# Nanobody design against a putative small secreted protein from Abyssicoccus albus

Target sequence: MNKKWIIIGSTVLASLLLTRSVATFIDQEQNELHAFKALKKVKAEFSEYTDAYIIYKTEKESHLGVTQKIYTGEISTDSKRYLFKVNATTLEIISITEQ

Starting nanobody, numbered sequentially along the chain: EVQLQASGGGLVQAGGSLRLSCAASRSGDFIIIMGWYRQAPGKQRELVASIRNSGSTNYPDSVKGRFAISRDNAENTVYLQMNSLKPEDTAVYYCNTKLPSGEPFWGQGTQVTVSS

The predicted pose of the binder on its target:
């Protein structure tokens, strides 16, 4: 009796944990794809660049009194290094600033 | 704050050429678009040519094939080569820049007069 309940309970728990693991993987993959799109938009504004990266983890930043999720990263030419910020929801470039 | 210094306007006969230039002050801000607008008396200001930092250009049909925009990204300078000028090209020409945010900055304007 208790073995059946334990087995049934463990199966339900294992199924819930597997479902959460799959959902977590899908969410992470979607965020990485979304971040990649953001990086592509920044790259598209440069006629040439030598290096570029984006940080997958978003940050919260207040801009004009509005809190928004942003991607940050860096893009470099031969002579200059830039920090960029992209709105993570809209993929609009917020700023590109020489470092 | 981007400050713009334009030059190269003047008086020219129809069929002639002029070259406008505009230098933007160094501000540390990335200038995503540079361009030229014009305004004739009694008309609204209109786009003449724009160029992105990527090199991508945009022209209205009225100047396509006659005007060429170019950009020196290292010097934050934009140029407009105007060939085969017509009296209809007579206007005040304004240099313009845009930041990634969409924030625009404008030059003082320079008169271009094309006589017949």
């Amino acid at each position: 009796m208790n073995k059946k309940w334990i087995i049934i309970g463990s199966t339900v728990l294992a199924s819930l944990l597997l479902t959460r693991s799959v959902a977590t993987f899908i969410d992470q993959e979607q965020n990485e794809l979304h971040a990649f799109k953001a990086l592509k938009k920044v790259k598209a504004e440069f006629s040439e660049y030598t290096d570029a990266y984006i940080i997958y983890k978003t940050e919260k930043e207040s801009h004009l009194g509005v809190t928004q999720k942003i991607y940050t990263g860096e893009i470099s030419t031969d002579s200059k290094r830039y920090l960029f910020k992209v709105n993570a929801t809209t993929l609009e470039i917020i700023s590109i600033t020489e470092q | 704050e981007v400050q713009l210094q334009a030059s190269g306007g003047g008086l020219v006969q129809a069929g002639g050429s002029l070259r406008l230039s505009c230098a933007a002050s160094r501000s540390g801000d990335f200038i995503i678009i540079m361009g030229w607008y014009r305004q004739a008396p009694g008309k609204q200001r209109e786009l003449v040519a724009s160029i992105r930092n990527s090199g991508s250009t945009n022209y209205p049909d009225s100047v396509k094939g006659r005007f060429a925009i170019s950009r020196d990204n290292a010097e934050n300078t934009v140029y407009l080569q105007m060939n085969s000028l017509k009296p209809e090209d007579t206007a005040v020409y304004y240099c313009n820049t845009k930041l990634p945010s969409g924030e625009p900055f404008w030059g003082q304007g320079t008169q271009v007069t094309v006589s017949s």

Nothing here was measured: all structures and effects on binding are model predictions.

## 1. Phe30Tyr/Asn53Ser

This variant came out behind the starting design in the prediction and could not be placed reliably on the target. In the starting design, binder Phe30 in CDR1 had rested against target Glu45, Phe46, Tyr82 and Ile96, while Asn53 in CDR2 hydrogen-bonded to the Glu45 backbone. A hydroxyl may have suited that largely hydrophobic patch poorly, or serine may have been too short.

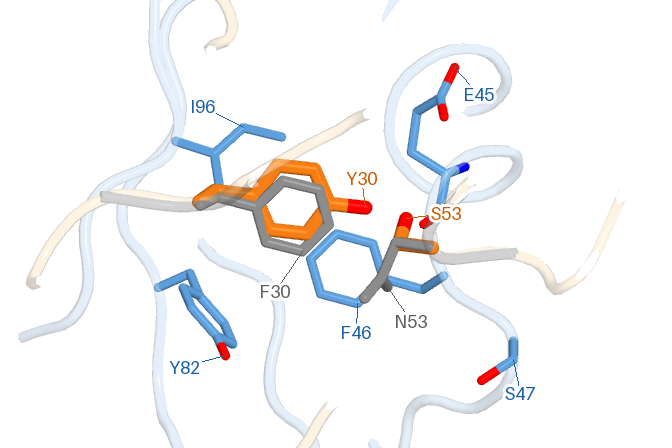
Phe30Tyr/Asn53Ser laid onto the earlier pose near target Glu45, Phe46, Tyr82 and Ile96, with old side chains gray, new ones orange and target residues blue. Throughout, dashed lines are the polar contacts of just the one model drawn; some don't hold up in repeat predictions, and the text doesn't count them.

## 2. Arg26His/Asp29Ser/Phe30Leu

The modelled interface improved greatly, and this variant became the incumbent. Binder Leu30 lost contact with target Glu45 but retained Phe46, Tyr82 and Ile96, including a backbone hydrogen bond to Ile96. His26 replaced a salt bridge to target Glu98 with a hydrogen bond, and Ser29 grazed target Ile96 and Thr97. Leucine may have fitted the patch better, and removing Asp29 may have eased repulsion from the acidic target edge, but these CDR1 edits were not separated.

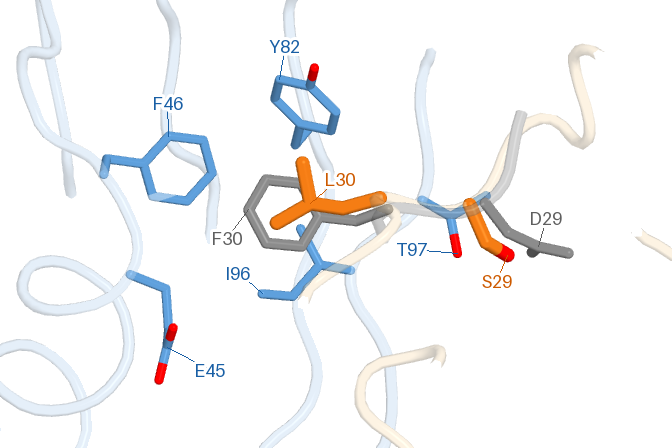
Phe30Leu and Asp29Ser beside target Phe46, Tyr82, Ile96 and Thr97.

## 3. Ser54Arg/Pro100Leu

Predicted binding was much weaker, and no dependable pose emerged. Binder Ser54 in CDR2 had nestled against target Glu45, sharing a backbone hydrogen bond, and Pro100 in CDR3 had covered target Ile93, Ser95 and Ile96. Arginine may have been too bulky despite its complementary charge, and losing proline may have loosened CDR3.

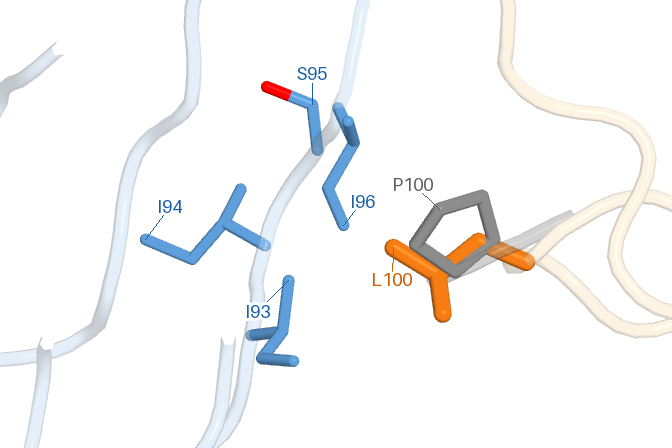
Pro100Leu beside target Ile93, Ile94, Ser95 and Ile96.

## 4. Leu30Asp/Asn53Leu

This pair was predicted to impair binding severely, leaving the nanobody's position uncertain. Aspartate put a charge where binder Leu30 had met target Phe46, Tyr82 and Ile96, probably at a high cost in lost hydration. Leucine at binder position 53 also lacked a polar side chain for bonding to the target Glu45 backbone.

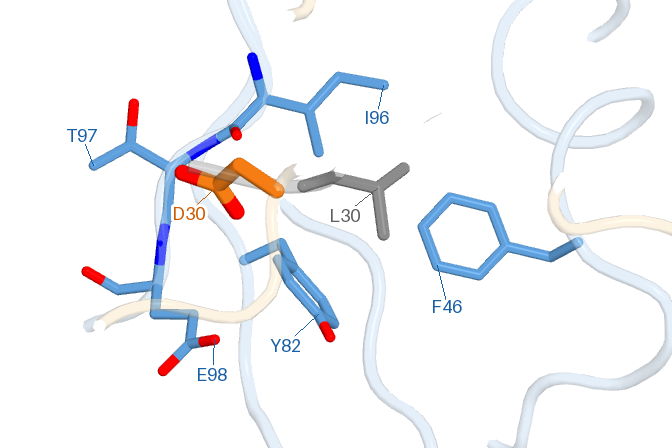
Leu30Asp laid onto the earlier pose near target Phe46, Tyr82 and Ile96.

## 5. Gly28Arg/Ser101Tyr

The modelled interaction got much weaker, although new contacts formed. Binder Arg28 added a second hydrogen bond to the target Glu98 backbone. Tyr101 in CDR3, replacing a serine that had only skimmed the surface, lay against target Glu61, His63 and Ile94 and hydrogen-bonded to Glu61 and Ile94. Binder Ser29 and Ile32 also gained contacts.

However, binder His26 lost its bond to target Glu98, Leu30 left Tyr82, and Ser54 lost its backbone bond to Glu45. Accommodating tyrosine may have drawn the nanobody away from these anchors.

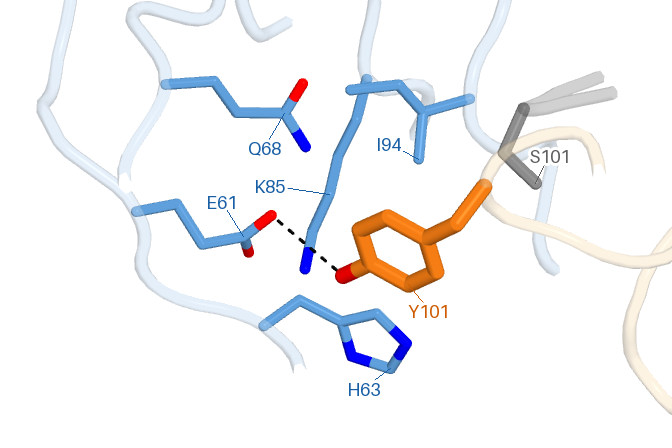
Ser101Tyr near target Glu61, His63 and Ile94, with the old binder laid onto the new pose.

## 6. Gly28Arg/Asn53His

This variant came out ahead in the prediction and became the incumbent, carrying both edits forward. Binder Arg28 kept glycine's backbone pairing with target Glu98, added another hydrogen bond to that backbone and lay along Thr97. His53 preserved the bond to the target Glu45 backbone while its ring reached Phe46. These additions apparently outweighed the loss of the bond between binder His26 and target Glu98. Since Arg28 appeared in both variants, the setback in variant 5 more likely involved Tyr101.

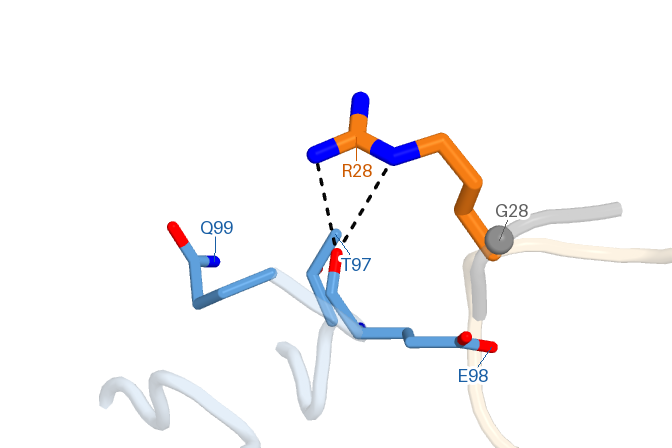
Gly28Arg beside target Thr97, Glu98 and Gln99.

## 7. Arg28Leu/Arg52Trp

The modelled interface deteriorated sharply, with no trustworthy pose. Binder Arg52 in CDR2 had formed a salt bridge with target Glu45, which tryptophan could not replace. Leucine likewise could not supply Arg28's extra hydrogen bond to target Glu98. Losing two positive charges probably suited this acidic surface poorly.

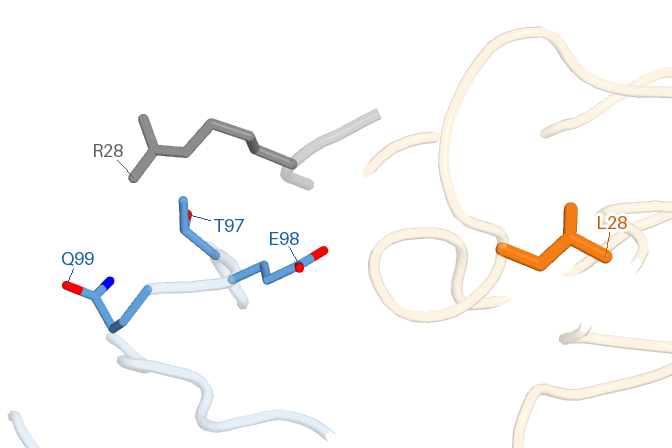
Arg28Leu laid onto the earlier pose near target Thr97, Glu98 and Gln99.

## 8. Ser27Asn/Arg52Trp

Predicted binding was far weaker than the incumbent's, and the placement was unreliable. Binder Ser27 in CDR1 had only brushed target Glu98, and Arg28 remained. Losing the salt bridge from binder Arg52 to target Glu45 was therefore the likelier cause, though it was not isolated.

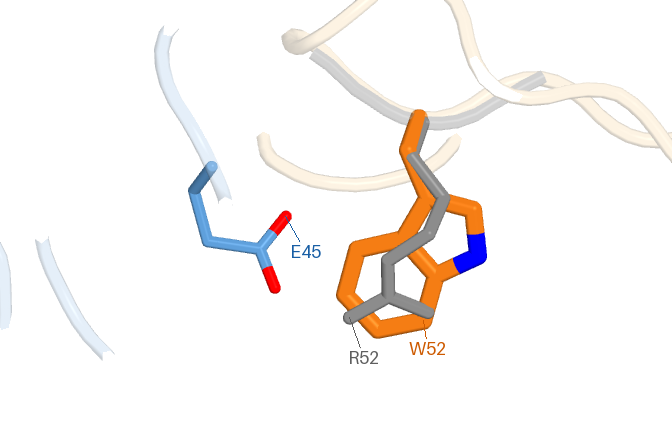
Arg52Trp laid onto the earlier pose near target Glu45.

## 9. Arg28Ser/Leu30Val/His53Val

This variant fell far behind in the prediction and yielded no convincing complex. All three binder side chains became smaller. Serine probably could not lie along target Thr97, Val30 may have underfilled the patch at target Phe46, Tyr82 and Ile96, and Val53 offered no polar group to the Glu45 backbone.

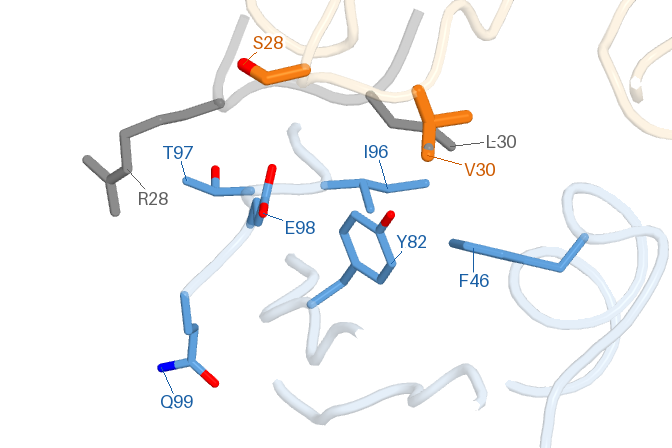
Leu30Val and Arg28Ser near target Phe46, Tyr82, Ile96, Thr97 and Glu98.

## 10. His26Arg/Arg28Ser/His53Asn

The modelled interaction got weaker. Binder Ser28 and Asn53 kept one hydrogen bond each, to the backbones of target Glu98 and Glu45 respectively, but the contacts with Thr97 and Phe46 and the second bond to Glu98 disappeared. Binder Arg26, replacing a histidine that had scarcely reached target Glu98, sat near the like-charged target Lys80. Both thinner packing and repulsion may have contributed.

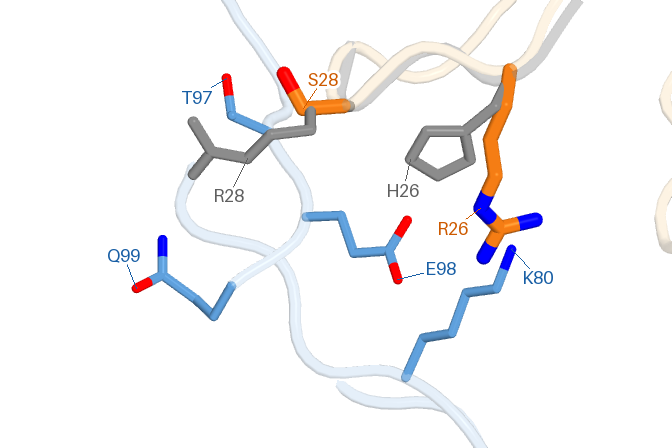
Arg28Ser and His26Arg near target Lys80, Thr97 and Glu98.

## 11. Arg28Gly/Ser29Asp

Restoring these two starting residues was predicted to impair binding greatly. Binder Gly28 retained only the backbone pairing with target Glu98. Asp29 gained a hydrogen bond to target Thr97, but that apparently did not compensate for losing arginine's contacts and making CDR1 more negative near Glu98.

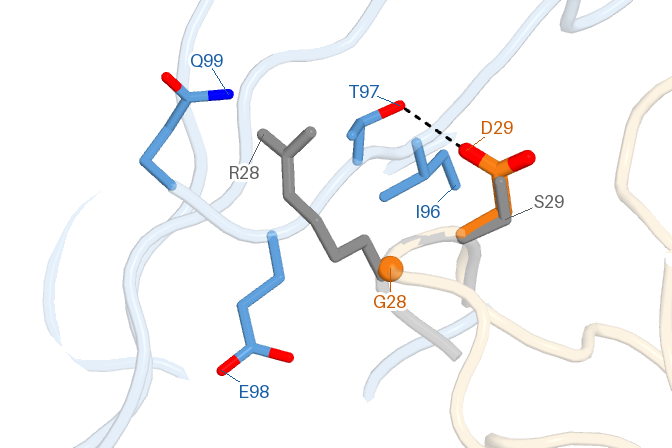
Arg28Gly and Ser29Asp beside target Ile96, Thr97 and Glu98.

## 12. Leu30Val/His53Leu/Ser54Gly

The modelled interface deteriorated badly, and the pose was unresolved. Valine shortened the binder's reach toward target Phe46, Tyr82 and Ile96. In CDR2, Leu53 removed a polar ring and Gly54 added flexibility, which could have disturbed both hydrogen bonds to the target Glu45 backbone.

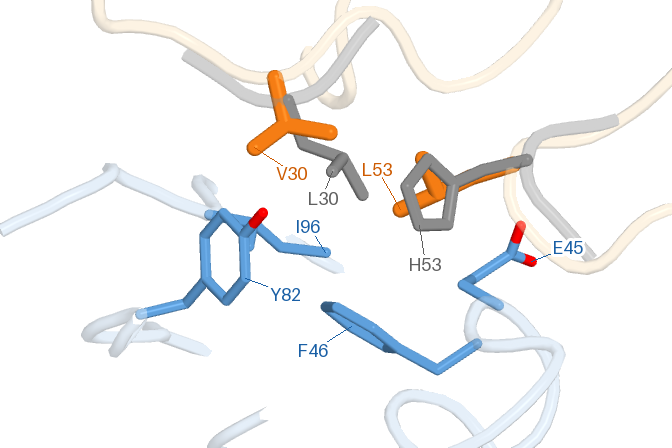
Leu30Val and His53Leu near target Glu45, Phe46, Tyr82 and Ile96.

## 13. Ser27His/Arg28Trp/Ile32Leu

Predicted binding was much weaker, although most contacts survived. Binder His27 still grazed target Glu98, and Leu32 in CDR1 still leaned on Glu45. Trp28 kept the contact with target Thr97 and the backbone pairing with Glu98, but lacked arginine's charge and additional hydrogen bond. The contacts alone did not explain so large a drop.

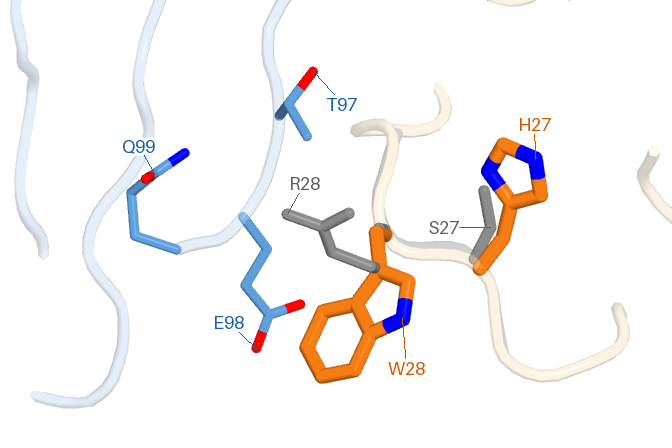
Arg28Trp and Ser27His beside target Thr97, Glu98 and Gln99.

## 14. Arg28Thr/Ser54Leu/Ser101Asp

These edits put the variant far behind in the prediction, without a credible pose. Threonine lacked binder Arg28's reach along target Thr97 and Glu98, and leucine may have crowded target Glu45 where Ser54 had fitted closely. Asp101 added negative charge where serine had lightly touched the hydrophobic target Ile94.

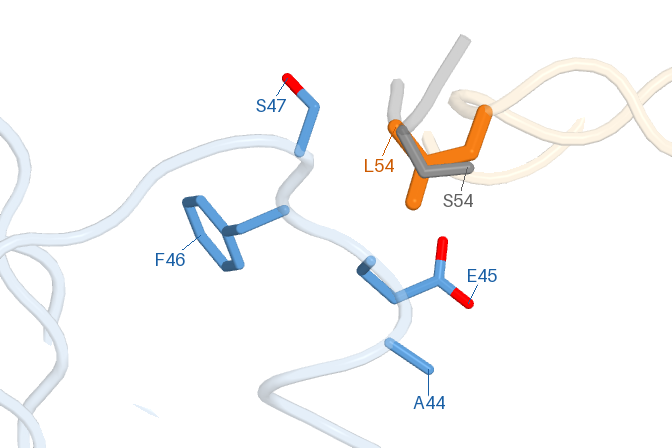
Ser54Leu beside target Ala44, Glu45, Phe46 and Ser47.

## 15. Arg28Tyr/Arg52Tyr

The modelled interaction got far weaker, and the nanobody found no reliable position. Tyrosine can donate a hydrogen bond, but it lacked the charge and flexibility of the binder arginines that had engaged target Glu98 and Glu45. As in variant 7, the two losses could not be told apart.

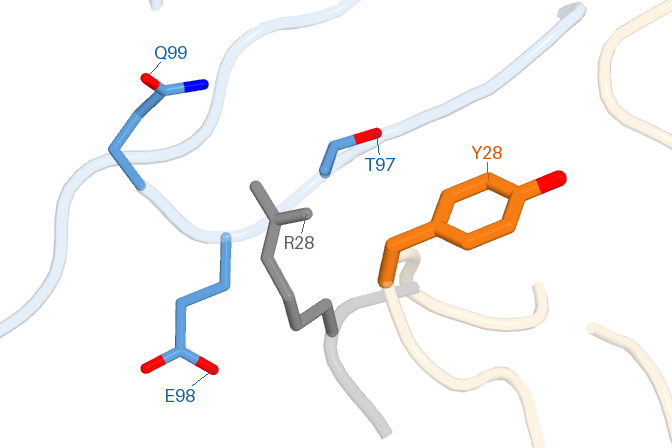
Arg28Tyr laid onto the earlier pose near target Thr97, Glu98 and Gln99.

## 16. Leu30Gln/Ile32Val/Arg52Leu

This combination was predicted to impair binding heavily, and the nanobody moved to another site. Binder Gln30 met target Phe36, Val32 met target Glu32, Leu33 and Phe36, and Leu52 met target Phe25, Gln28, Glu29 and Glu32. Removing both the hydrophobic anchor and the salt bridge to target Glu45 probably left too little to hold the original pose.

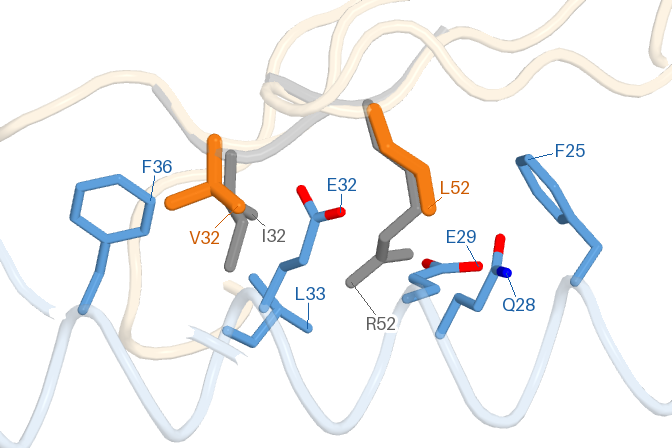
Arg52Leu and Ile32Val near target Phe25, Glu29, Glu32 and Phe36, with the old binder laid onto the new pose.

## 17. Ser27Arg/Leu30Lys/Ser101Leu

Predicted binding weakened greatly, and no pose could be trusted. Binder Ser27 and Ser101 had been peripheral, so suspicion fell on Lys30, which brought a charge to the position facing target Phe46, Tyr82 and Ile96. Together with variant 4, this suggested that neither sign of charge suited that patch.

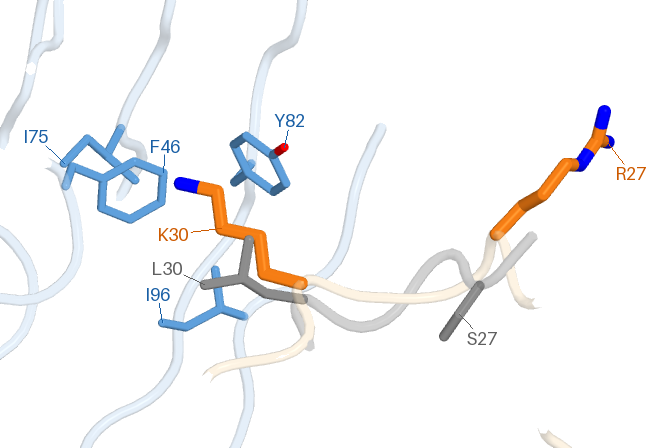
Leu30Lys and Ser27Arg laid onto the earlier pose near target Phe46, Ile75, Tyr82 and Ile96.

## 18. Arg28Leu/Leu30Val/Pro100Tyr

The modelled interface deteriorated steeply, leaving the binding mode uncertain. Binder Pro100 had sat compactly on target Ser95 and Ile96, where tyrosine may have been too large. Leu28 and Val30 also altered the CDR1 contacts with the same target strand, so no single edit could be blamed.

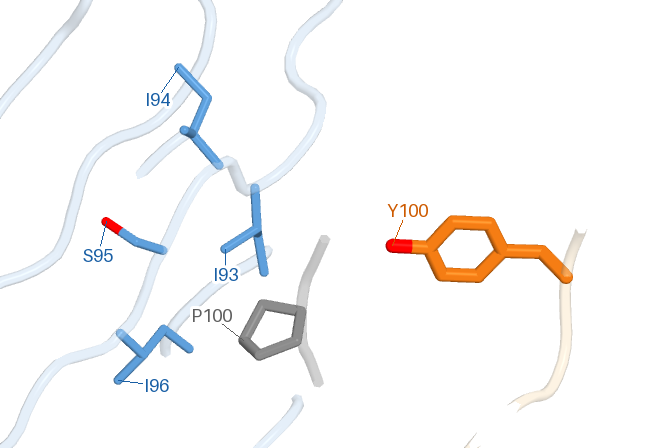
Pro100Tyr laid onto the earlier pose near target Ile94, Ser95 and Ile96.

## 19. Ser29Tyr/Ile32Phe/Ser101Asn

This variant came out far behind in the prediction and lacked a well-defined pose. Binder Ile32 had rested on target Glu45, while Ser29 had skimmed target Ile96 and Thr97, and Ser101 had skimmed Ile94. Two aromatic rings flanking binder Leu30 may have crowded CDR1, though the lost contacts alone did not settle the cause.

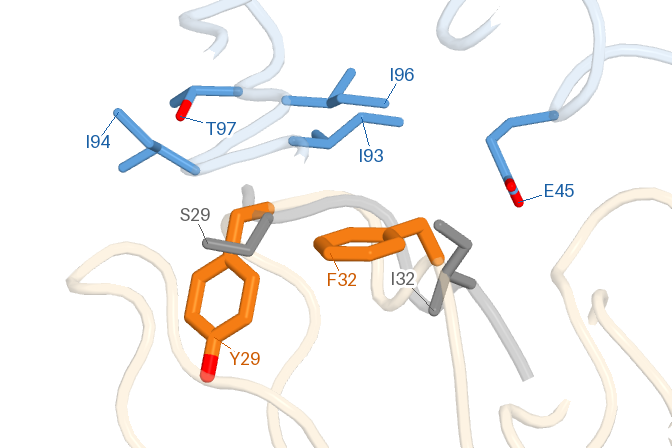
Ile32Phe and Ser29Tyr near target Glu45, Ile96 and Thr97.

## Final design

Variant 6 was the best overall, carrying Arg26His/Gly28Arg/Asp29Ser/Phe30Leu/Asn53His. Its predicted binding was much stronger than the starting design's, and its interface was modelled with moderate confidence.

Final sequence: EVQLQASGGGLVQAGGSLRLSCAASHSRSLIIIMGWYRQAPGKQRELVASIRHSGSTNYPDSVKGRFAISRDNAENTVYLQMNSLKPEDTAVYYCNTKLPSGEPFWGQGTQVTVSS

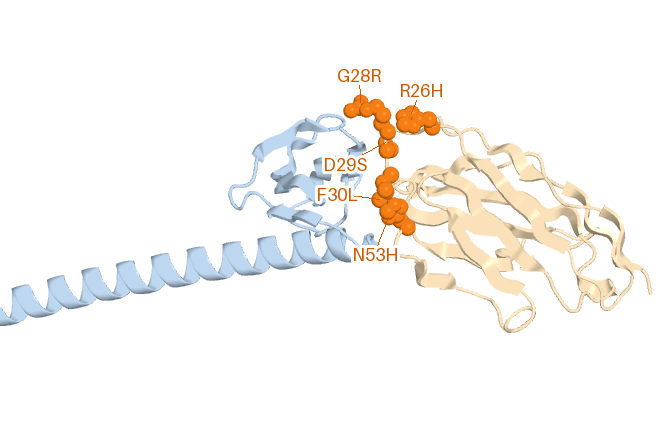
The whole final complex, with the target pale blue, the binder pale orange and side chains that differ from the start as orange spheres.

## What the predictions favored

Edits always came in groups, so these preferences are inferences. Along the target strand, the predictions favored backbone pairing from binder positions 28 and 30 to target Glu98 and Ile96. Position 30 did best with a medium-sized hydrophobe, leucine, against target Phe46, Tyr82 and Ile96, and position 28 with arginine, long enough to cover Thr97 and bond again to Glu98. A compact Pro100 covered target Ser95 and Ile96.

Around target Glu45, the predictions favored binder Arg52 for the salt bridge, Ile32 for packing, a small Ser54 for close backbone contact, and His53 as a polar ring that also reached target Phe46.

They disfavored variants that put charged, polar or shorter residues at binder position 30, replaced Arg28 or Arg52, restored Asp29, or added bulk at positions 32, 54, 100 or 101. Extra peripheral contacts did not appear to repay the loss of these anchors.